Target, a DUF5615 domain-containing protein from Terriglobia: MIALLLDQGLAPGAAAILRERGFDAIHVIEIGLDRADDSDILAAARLQNRTCVTLDHDFHTHLAVAGQGRPSVILLRIEGLVAAEQADLIGSICINCDALLTEGAAVSADGRSLRVRRLPLR

Starting binder, a nanobody (VHH): EVQLVESGGGQVETGGSLRLSCQASGSISSIHRMAWFRQRPGKEREFVATILNIFGITTYGSSVKGRFTISRDNAKSTVYLQMNSLKPEDTAVYYCYAYSGGRKSWGQGTQVTVSS

Folding the sequences together gives this model.
């Protein structure tokens, strides 16, 4: 089961809903990283062996510059989702991409499609 | 640009059923999300249900889960909301919503009234 770290772009309620559904999910506000830079969030996710979830397109740039195989990242390319929608989409990605996220991947999703790139991005 | 037209609203007794339709037109090829929202008397607009193409995901608001079903007919560019076991608190204007290419589109709304 993939462990998750949701960044400040996601609703804190999405992490709670994911936990109710049996996922190991936390939001950055729960660990005091709600104002942290992307690099700090990636470092925390890496140390805790968590997949980072974000709406921020710049996370892929940070992964590419770092040249590392972890953490995996899920980028949601659709805005305005309520917490329950975020939780459902994130959970479905985890189920469908479990092996890829475990091995190290950057996954991006909108409401129509999923794109997967294996890490490192360089 | 996406235009949305709702239909199927009306008056129904408690425990009854209604089916709402929302037909999308215009630049529909880039639609990512179609959803229903509602505005109950004296309340702010609230989420009811959504459908995404990816993985066949549907999501429901807690007050309607188990009673309402969202579905899609891609050939007709139409989204449906099947509303069963209706309660007086479901009385609202129901709005169709689409998110496409970074833009939000709303229909004009259709009134649903559930009587005791």
């Amino acid at each position: 089961m993939i462990a998750l770290l949701l960044d400040q772009g996601l609703a804190p309620g999405a992490a709670a809903i994911l936990r109710e559904r049996g996922f190991d999910a936390i939001h950055v506000i729960e660990i005091g990283l709600d104002r942290a830079d992307d690099s700090d969030i990636l470092a925390a996710a890496r140390l805790q062996n968590r997949t980072c979830v974000t709406l921020d397109h710049d996370f892929h740039t940070h992964l590419a510059v770092a040249g590392q195989g972890r953490p995996s990242v899920i980028l949601l390319r659709i805005e305005g989702l309520v917490a329950a929608e975020q939780a459902d989409l994130i959970g479905s990605i985890c189920i469908n991409c479990d092996a890829l996220l475990t091995e190290g991947a950057a996954v991006s999703a909108d409401g129509r499609s999923l794109r997967v790139r294996r890490l490192p991005l360089r | 640009e996406v235009q949305l037209v709702e239909s199927g609203g009306g008056q129904v007794e408690t425990g009854g059923s209604l089916r709402l339709s929302c037909q999308a037109s215009g630049s529909i090829s880039s639609i990512h999300r179609m959803a229903w929202f509602r505005q109950r008397p004296g309340k702010e607009r609230e989420f009811v249900a959504t459908i995404l193409n990816i993985f066949g995901i549907t999501t429901y608001g807690s007050s309607v889960k188990g009673r309402f079903t969202i579905s899609r007919d891609n050939a007709k560019s139409t989204v449906y909301l099947q509303m069963n076991s209706l309660k007086p608190e479901d009385t609202a204007v129901y709005y169709c919503y689409a998110y496409s290419g970074g833009r939000k589109s709303w229909g004009q709304g259709t009134q649903v009234t559930v009587s005791s």

The site spans helices, strands and loops of the target. A helical surface presents acidic E85 and D88 alongside L89, S92, I93 and N96. One loop carries hydrophobic I78, L81 and V82, and another runs from D110 through G111 and R112 to S113, ahead of the strand residue L114. The starting binder meets this site mainly through CDR2, with additions from CDR1, CDR3 and the framework. Numbering is sequential along each chain and follows no antibody scheme.

All structures and binding effects described here are computed predictions, not measurements.

## Variant 1: H32R, I57L, Y99R

H32R, I57L and Y99R against this target are predicted to be strongly unfavorable. In the starting design, the first baseline, H32 rests on target D110 and R112, I57 on target D88, L89 and S92, and Y99 on target I78. The variant has no reliable pose, so repulsion between the new R32 and target R112 is only a possible cause.

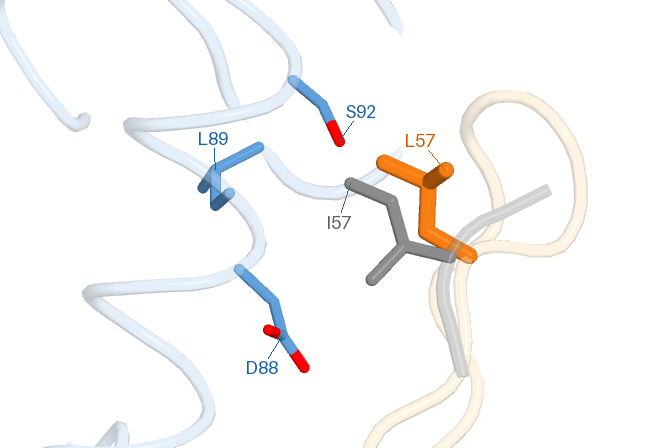
I57L overlaid on the baseline pose near target D88, L89 and S92, with the old side chain gray, the new one orange and target residues blue. In every panel, a dashed line is a polar contact in that particular model; the description keeps to bonds found in a majority of the models.

## Variant 2: F55E, I57F

F55E with I57F is likely a major setback. Binder F55 lies against target S92, I93, N96 and L114, a partly hydrophobic patch where burying a glutamate would probably be costly. The larger ring at 57 may also crowd the helix, but the variant cannot be placed with confidence.

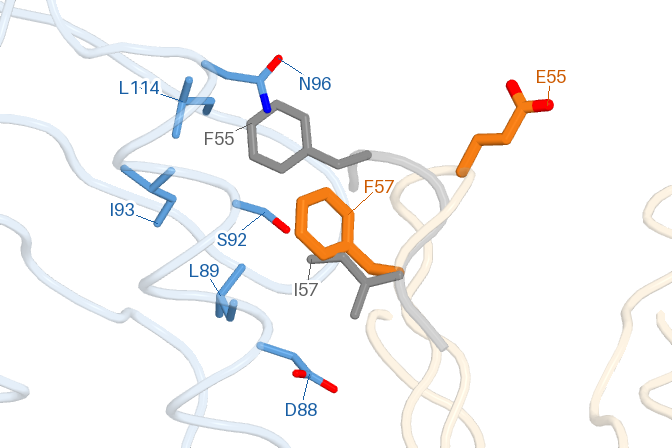
I57F and F55E overlaid on the baseline pose near target D88, L89, S92, I93, N96 and L114.

## Variant 3: F55P, T59I

F55P and T59I, applied to this binder, are predicted to yield a far looser complex. Proline removes the ring at 55 and constrains the backbone, while isoleucine lacks the hydroxyl that lets T59 hydrogen-bond to target D88. Either loss could matter, and no dependable pose emerges.

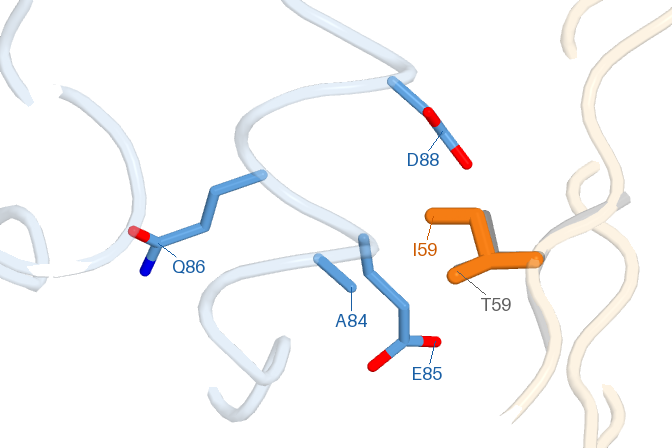
T59I overlaid on the baseline pose near target A84, E85, Q86 and D88.

## Variant 4: L52V, Y99M

With L52V and Y99M, the binder is expected to bind far less avidly. Binder L52 only grazes target I78 and G111, and Y99 leans on the same isoleucine. Shortening one side chain and removing the other's ring may leave target I78 poorly covered, though the new geometry is uncertain.

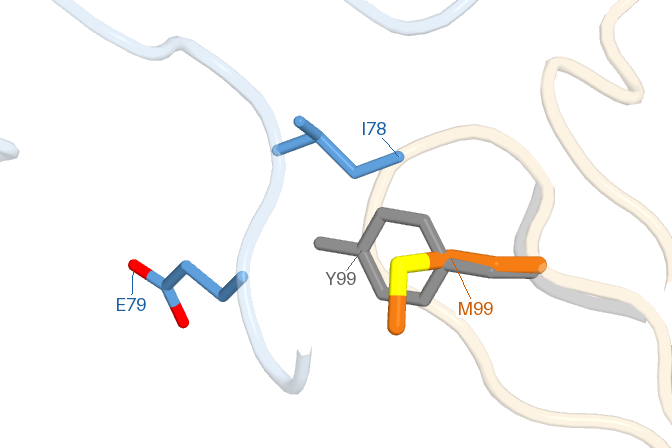
Y99M overlaid on the baseline pose near target I78 and E79.

## Variant 5: L52Y, F55Q

For L52Y with F55Q, the prediction is strongly unfavorable. A polar amide replaces the ring lying on target I93 and L114, while a bulky phenol enters position 52. Without a trustworthy pose, lost hydrophobic contact cannot be told apart from crowding.

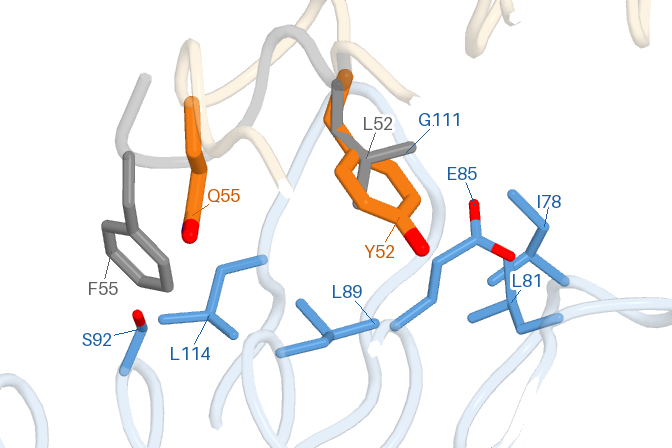
F55Q and L52Y overlaid on the baseline pose near target I78, L81, E85, L89, S92, G111 and L114.

## Variant 6: H32D

H32D is likely an improvement. The histidine simply rests against target D110 and R112, whereas the aspartate forms a salt bridge with R112 and contacts G111 in the same loop. It also sits near the like charge of target D110, but pairing with the arginine apparently outweighs that cost. This variant becomes the baseline.

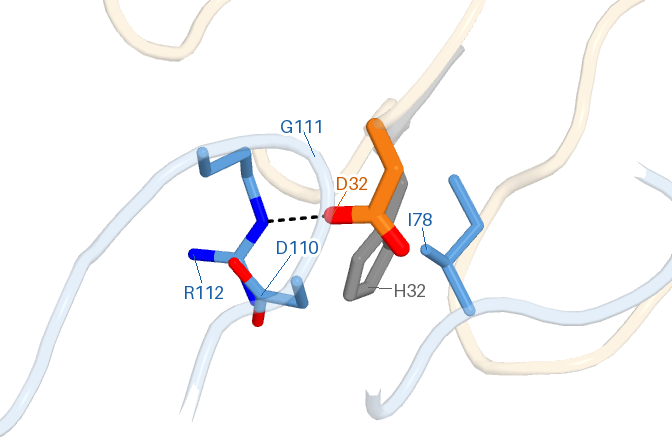
H32D beside target I78, D110, G111 and R112.

## Variant 7: L52W

L52W, applied to the new baseline, yields a looser predicted binder. The leucine just brushes target I78, L89 and G111, while tryptophan presses against target L81, E85, L89 and G111. The added contact does not explain the decline; the indole may be too large to fit comfortably.

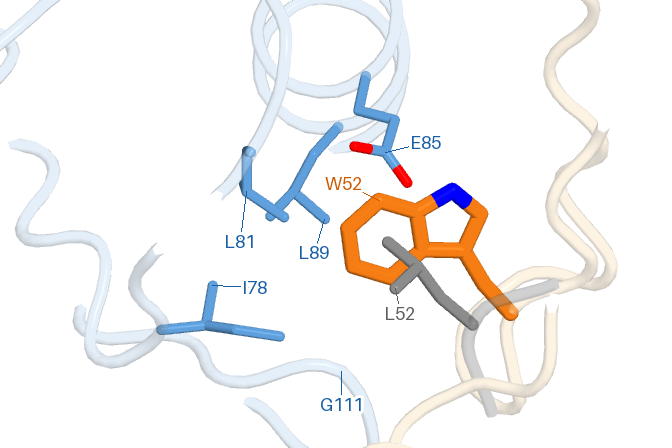
L52W among target I78, L81, E85, L89 and G111.

## Variant 8: I31W, T50H, Y99F

With I31W, T50H and Y99F, the modelled binder may well bind much less avidly. In the baseline, I31 skims target R112, T50 hydrogen-bonds to target E85, and Y99 meets target I78. A bulkier histidine could disrupt the bond to E85, but the variant's placement is unreliable and no replacement is isolated.

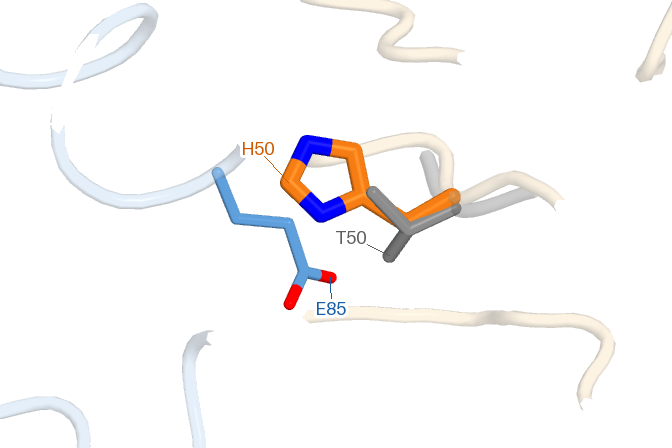
T50H beside target E85.

## Variant 9: S30A, L52I, I54T

S30A, L52I and I54T together are computed to be unfavorable. Position 30 loses a backbone hydrogen bond to target R112, and I52 contacts only target G111. Binder T54 hydrogen-bonds to the target backbone from G111 to S113 but gives up much of the isoleucine's packing, including that on target L89 and L114. The polar gains may not repay the hydrophobic loss.

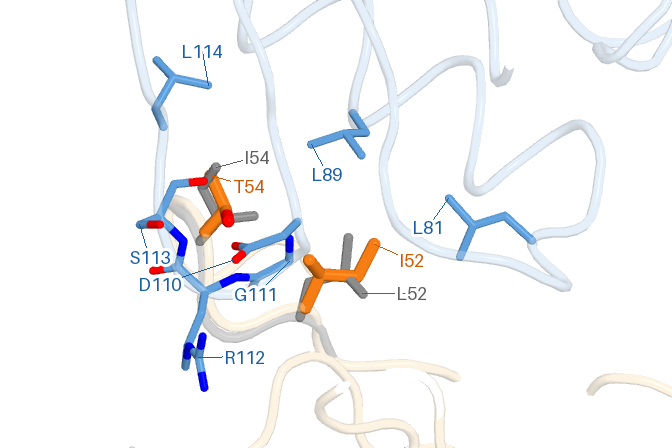
I54T and L52I near target L81, L89 and D110 through L114.

## Variant 10: D32V, L52I

D32V with L52I is likely a large setback. Valine cannot keep the salt bridge from binder D32 to target R112, and isoleucine reshapes a side chain lying lightly on target I78, L89 and G111. The lost charge is a plausible cause, although no credible pose is available to confirm it.

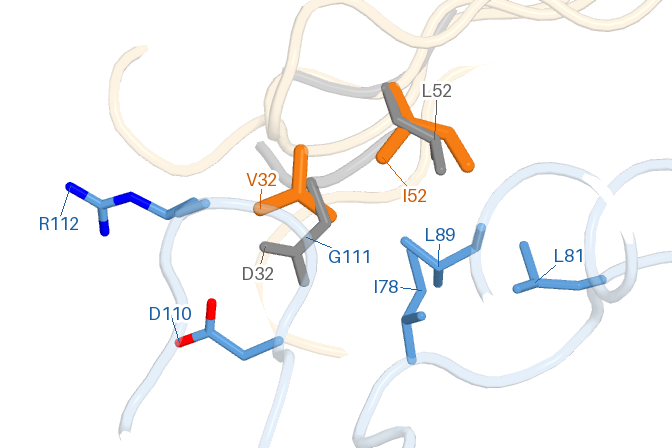
D32V and L52I near target I78, L81, L89, D110, G111 and R112.

## Variant 11: N53I, Y99F

N53I and Y99F, applied to the baseline, are expected to yield a much looser binder. Binder N53 pairs its backbone with that of target G111 and lies on target R112, an arrangement a branched isoleucine might distort. Y99F removes a hydroxyl from the side chain on target I78. The modelled complex is too uncertain to separate these effects.

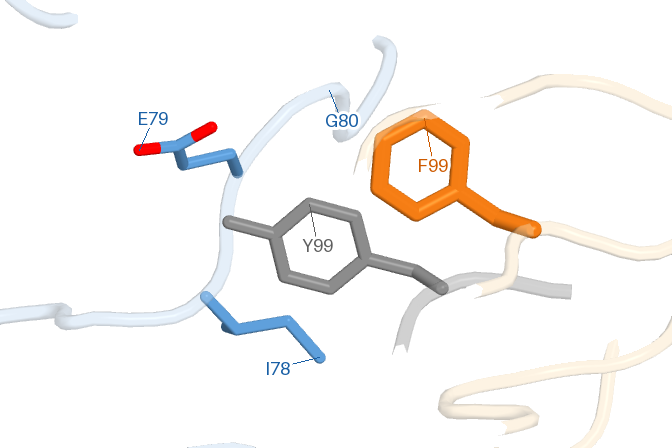
Y99F beside target I78, E79 and G80.

## Variant 12: L52F, G101D

With L52F and G101D, the binder is predicted to bind more avidly. Where leucine makes only glancing contact, F52 settles against target L81, E85 and L89. Position 101, previously without a steady partner, forms a salt bridge with target R112, and binder D32 gains contact with target I78. Better filling and charge pairing could both contribute, so neither takes sole credit. Both replacements enter the baseline.

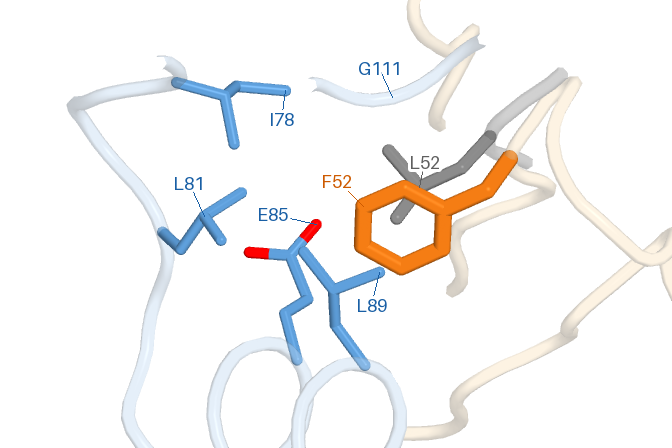
L52F among target I78, L81, E85, L89 and G111.

## Variant 13: S29D

S29D has essentially no predicted effect against this target. Serine and aspartate alike only graze target R112, probably too loosely for the charge to help. Binder D32 gains a hydrogen bond to the backbone of target G111 without evident benefit, and the baseline keeps S29.

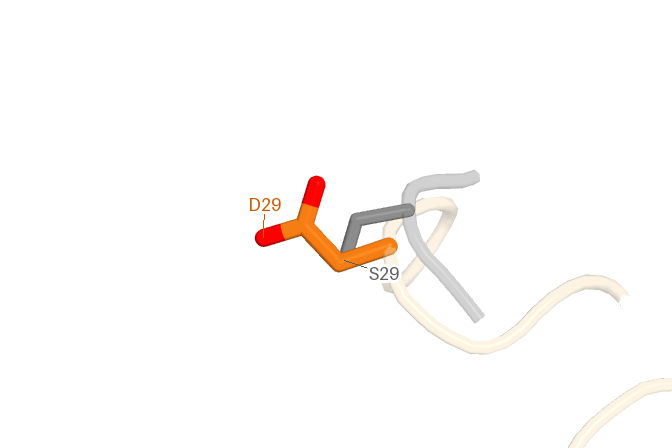
S29D, with no target residue near enough to be drawn.

## Variant 14: K104E

K104E is likely a wash. Neither side chain at this CDR3 position contacts the target consistently, which suggests that added negative charge does little without a partner. The replacement is not carried forward.

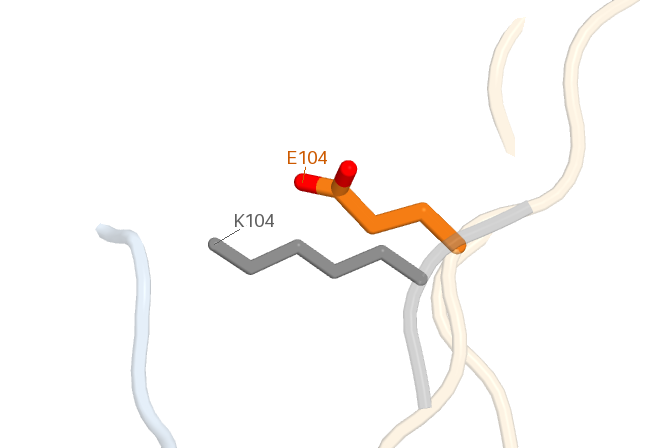
K104E, with no target residue close enough to appear.

## Variant 15: R33V, N53E, I57T

R33V, N53E and I57T, applied together, yield a looser binder in the prediction. Valine gives up the salt bridge from R33 to target E85, along with its hydrogen bond to the G80 backbone and its packing on L81. Binder T57 hydrogen-bonds to target S92 but leaves L89, while E53 keeps the asparagine's contacts. The losses at 33 and 57 are the more plausible causes.

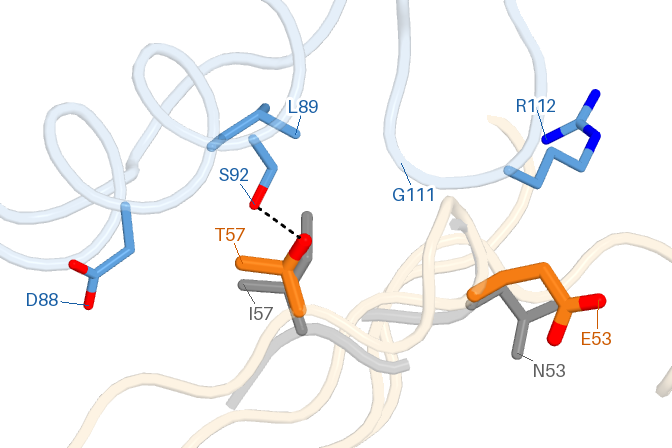
I57T and N53E near target D88, L89, S92, G111 and R112.

## Variant 16: S29F, I57K

With S29F and I57K, the modelled binder may well bind less avidly. Binder F29 finds no stable partner, and K57 touches target D88 without forming a salt bridge, losing target L89 and S92. Binder D32 also loses target I78, and binder R33 its bond to target G80. Position 57 seems better served by hydrophobic packing than by charge.

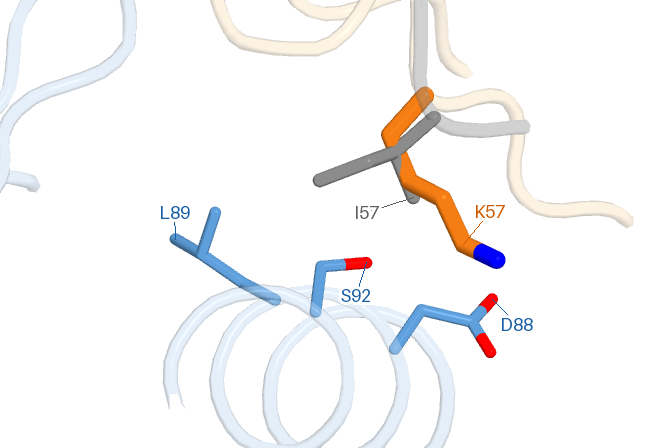
I57K beside target D88, L89 and S92.

## Variant 17: F52V, F55Y

For F52V with F55Y, the computed effect is strongly unfavorable. Valine is probably too short to reach target L81, E85 and L89 as F52 does, and tyrosine adds a hydroxyl to the ring lying on target S92 and N96. No reliable pose shows which matters more.

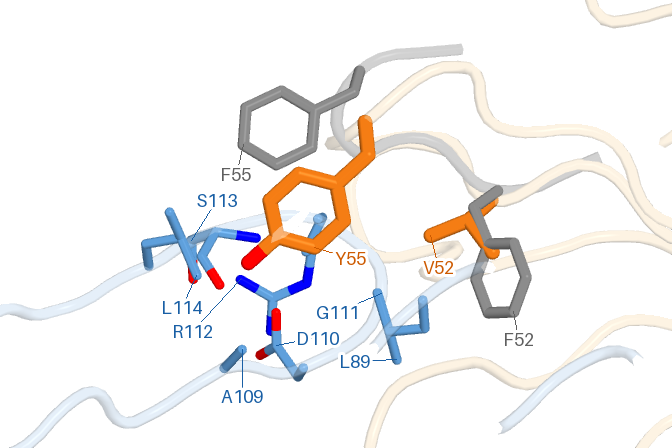
F52V and F55Y overlaid on the baseline pose near target L89 and A109 through L114.

## Variant 18: I28L, R33K, I54L

The combination of I28L, R33K and I54L is likely an improvement. Position 28 has no steady target contact before or after. Binder K33 keeps the salt bridge to target E85 and the packing on L81 but loses I78 and G80. Binder L54 keeps the backbone bond to target G111 and still lies along R112, S113 and L114, while binder S30 loses its bond to target R112. These contacts do not explain the gain. All three replacements join the baseline.

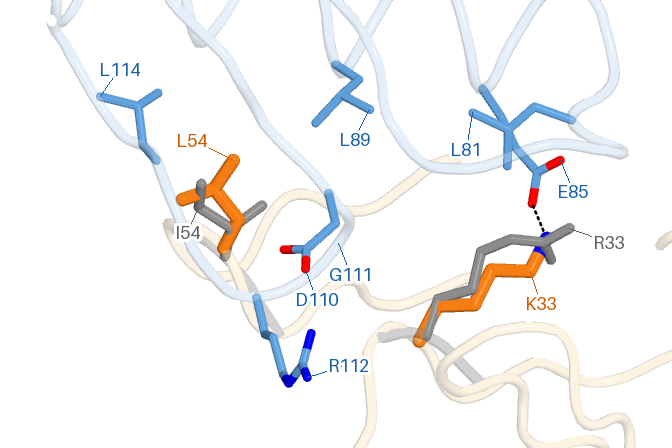
I54L and R33K near target L81, E85, L89, D110, G111, R112 and L114.

## Variant 19: K33H, T59K

K33H and T59K, applied to this baseline, are predicted to yield a far looser binder. Histidine loses the salt bridge to target E85 and makes no lasting contact. Binder K59 gives up the threonine's hydrogen bond to target D88 and instead reaches target G80 and L81. Binder D32 also loses its salt bridge to target R112, and binder F47 leaves target V82 and E85, suggesting that the whole nanobody shifts. The baseline is unchanged.

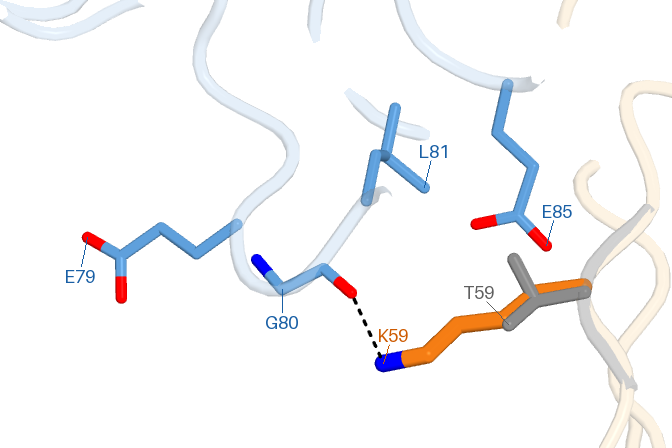
T59K near target E79, G80, L81 and E85, with the old binder laid onto the new pose.

## The best design

Variant 18 is the best design overall and is predicted to bind far better than the start. It carries I28L, H32D, R33K, L52F, I54L and G101D, and its interface is modelled with confidence.

Final sequence: EVQLVESGGGQVETGGSLRLSCQASGSLSSIDKMAWFRQRPGKEREFVATIFNLFGITTYGSSVKGRFTISRDNAKSTVYLQMNSLKPEDTAVYYCYAYSDGRKSWGQGTQVTVSS

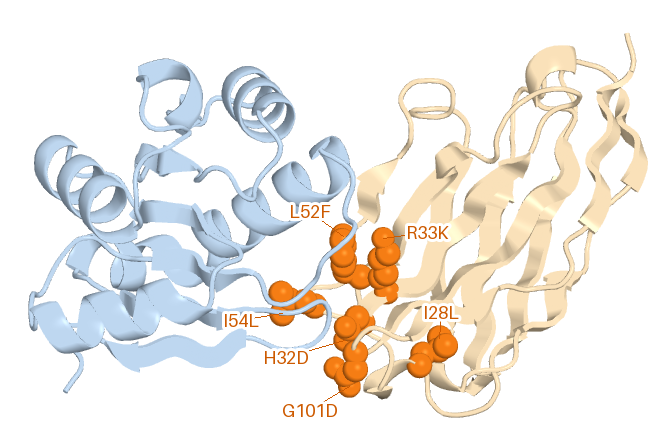
The whole final complex, with the target pale blue, the binder pale orange and the side chains that differ from the start as orange spheres.

## What the target wants from a binder

The predictions favor charges placed directly against a partner. Aspartates at binder positions 32 and 101 pair with target R112 despite the nearby D110, although only the benefit at 32 is shown in isolation. Target E85 is best met by a lysine or arginine at 33 and a threonine at 50, and target D88 by a threonine at 59.

Around these polar contacts, the predictions favor well-fitted hydrophobic side chains. Binder F52 sits on target L81 and E85, leucine or isoleucine at 54 along target R112 to L114, F55 on target S92 and N96, and I57 on target D88, L89 and S92. Binder F47 and Y99 cover target V82 and I78, respectively, while the backbone at 53 and 54 pairs with target G111.

The predictions disfavor tryptophan at 52. They also disfavor designs that remove the charges at 32 or 33, replace the threonines at 50 or 59, alter F55 or Y99, or make 54 or 57 polar, though that evidence comes from combined replacements. Acidic residues at the peripheral positions 29 and 104 bring no predicted gain.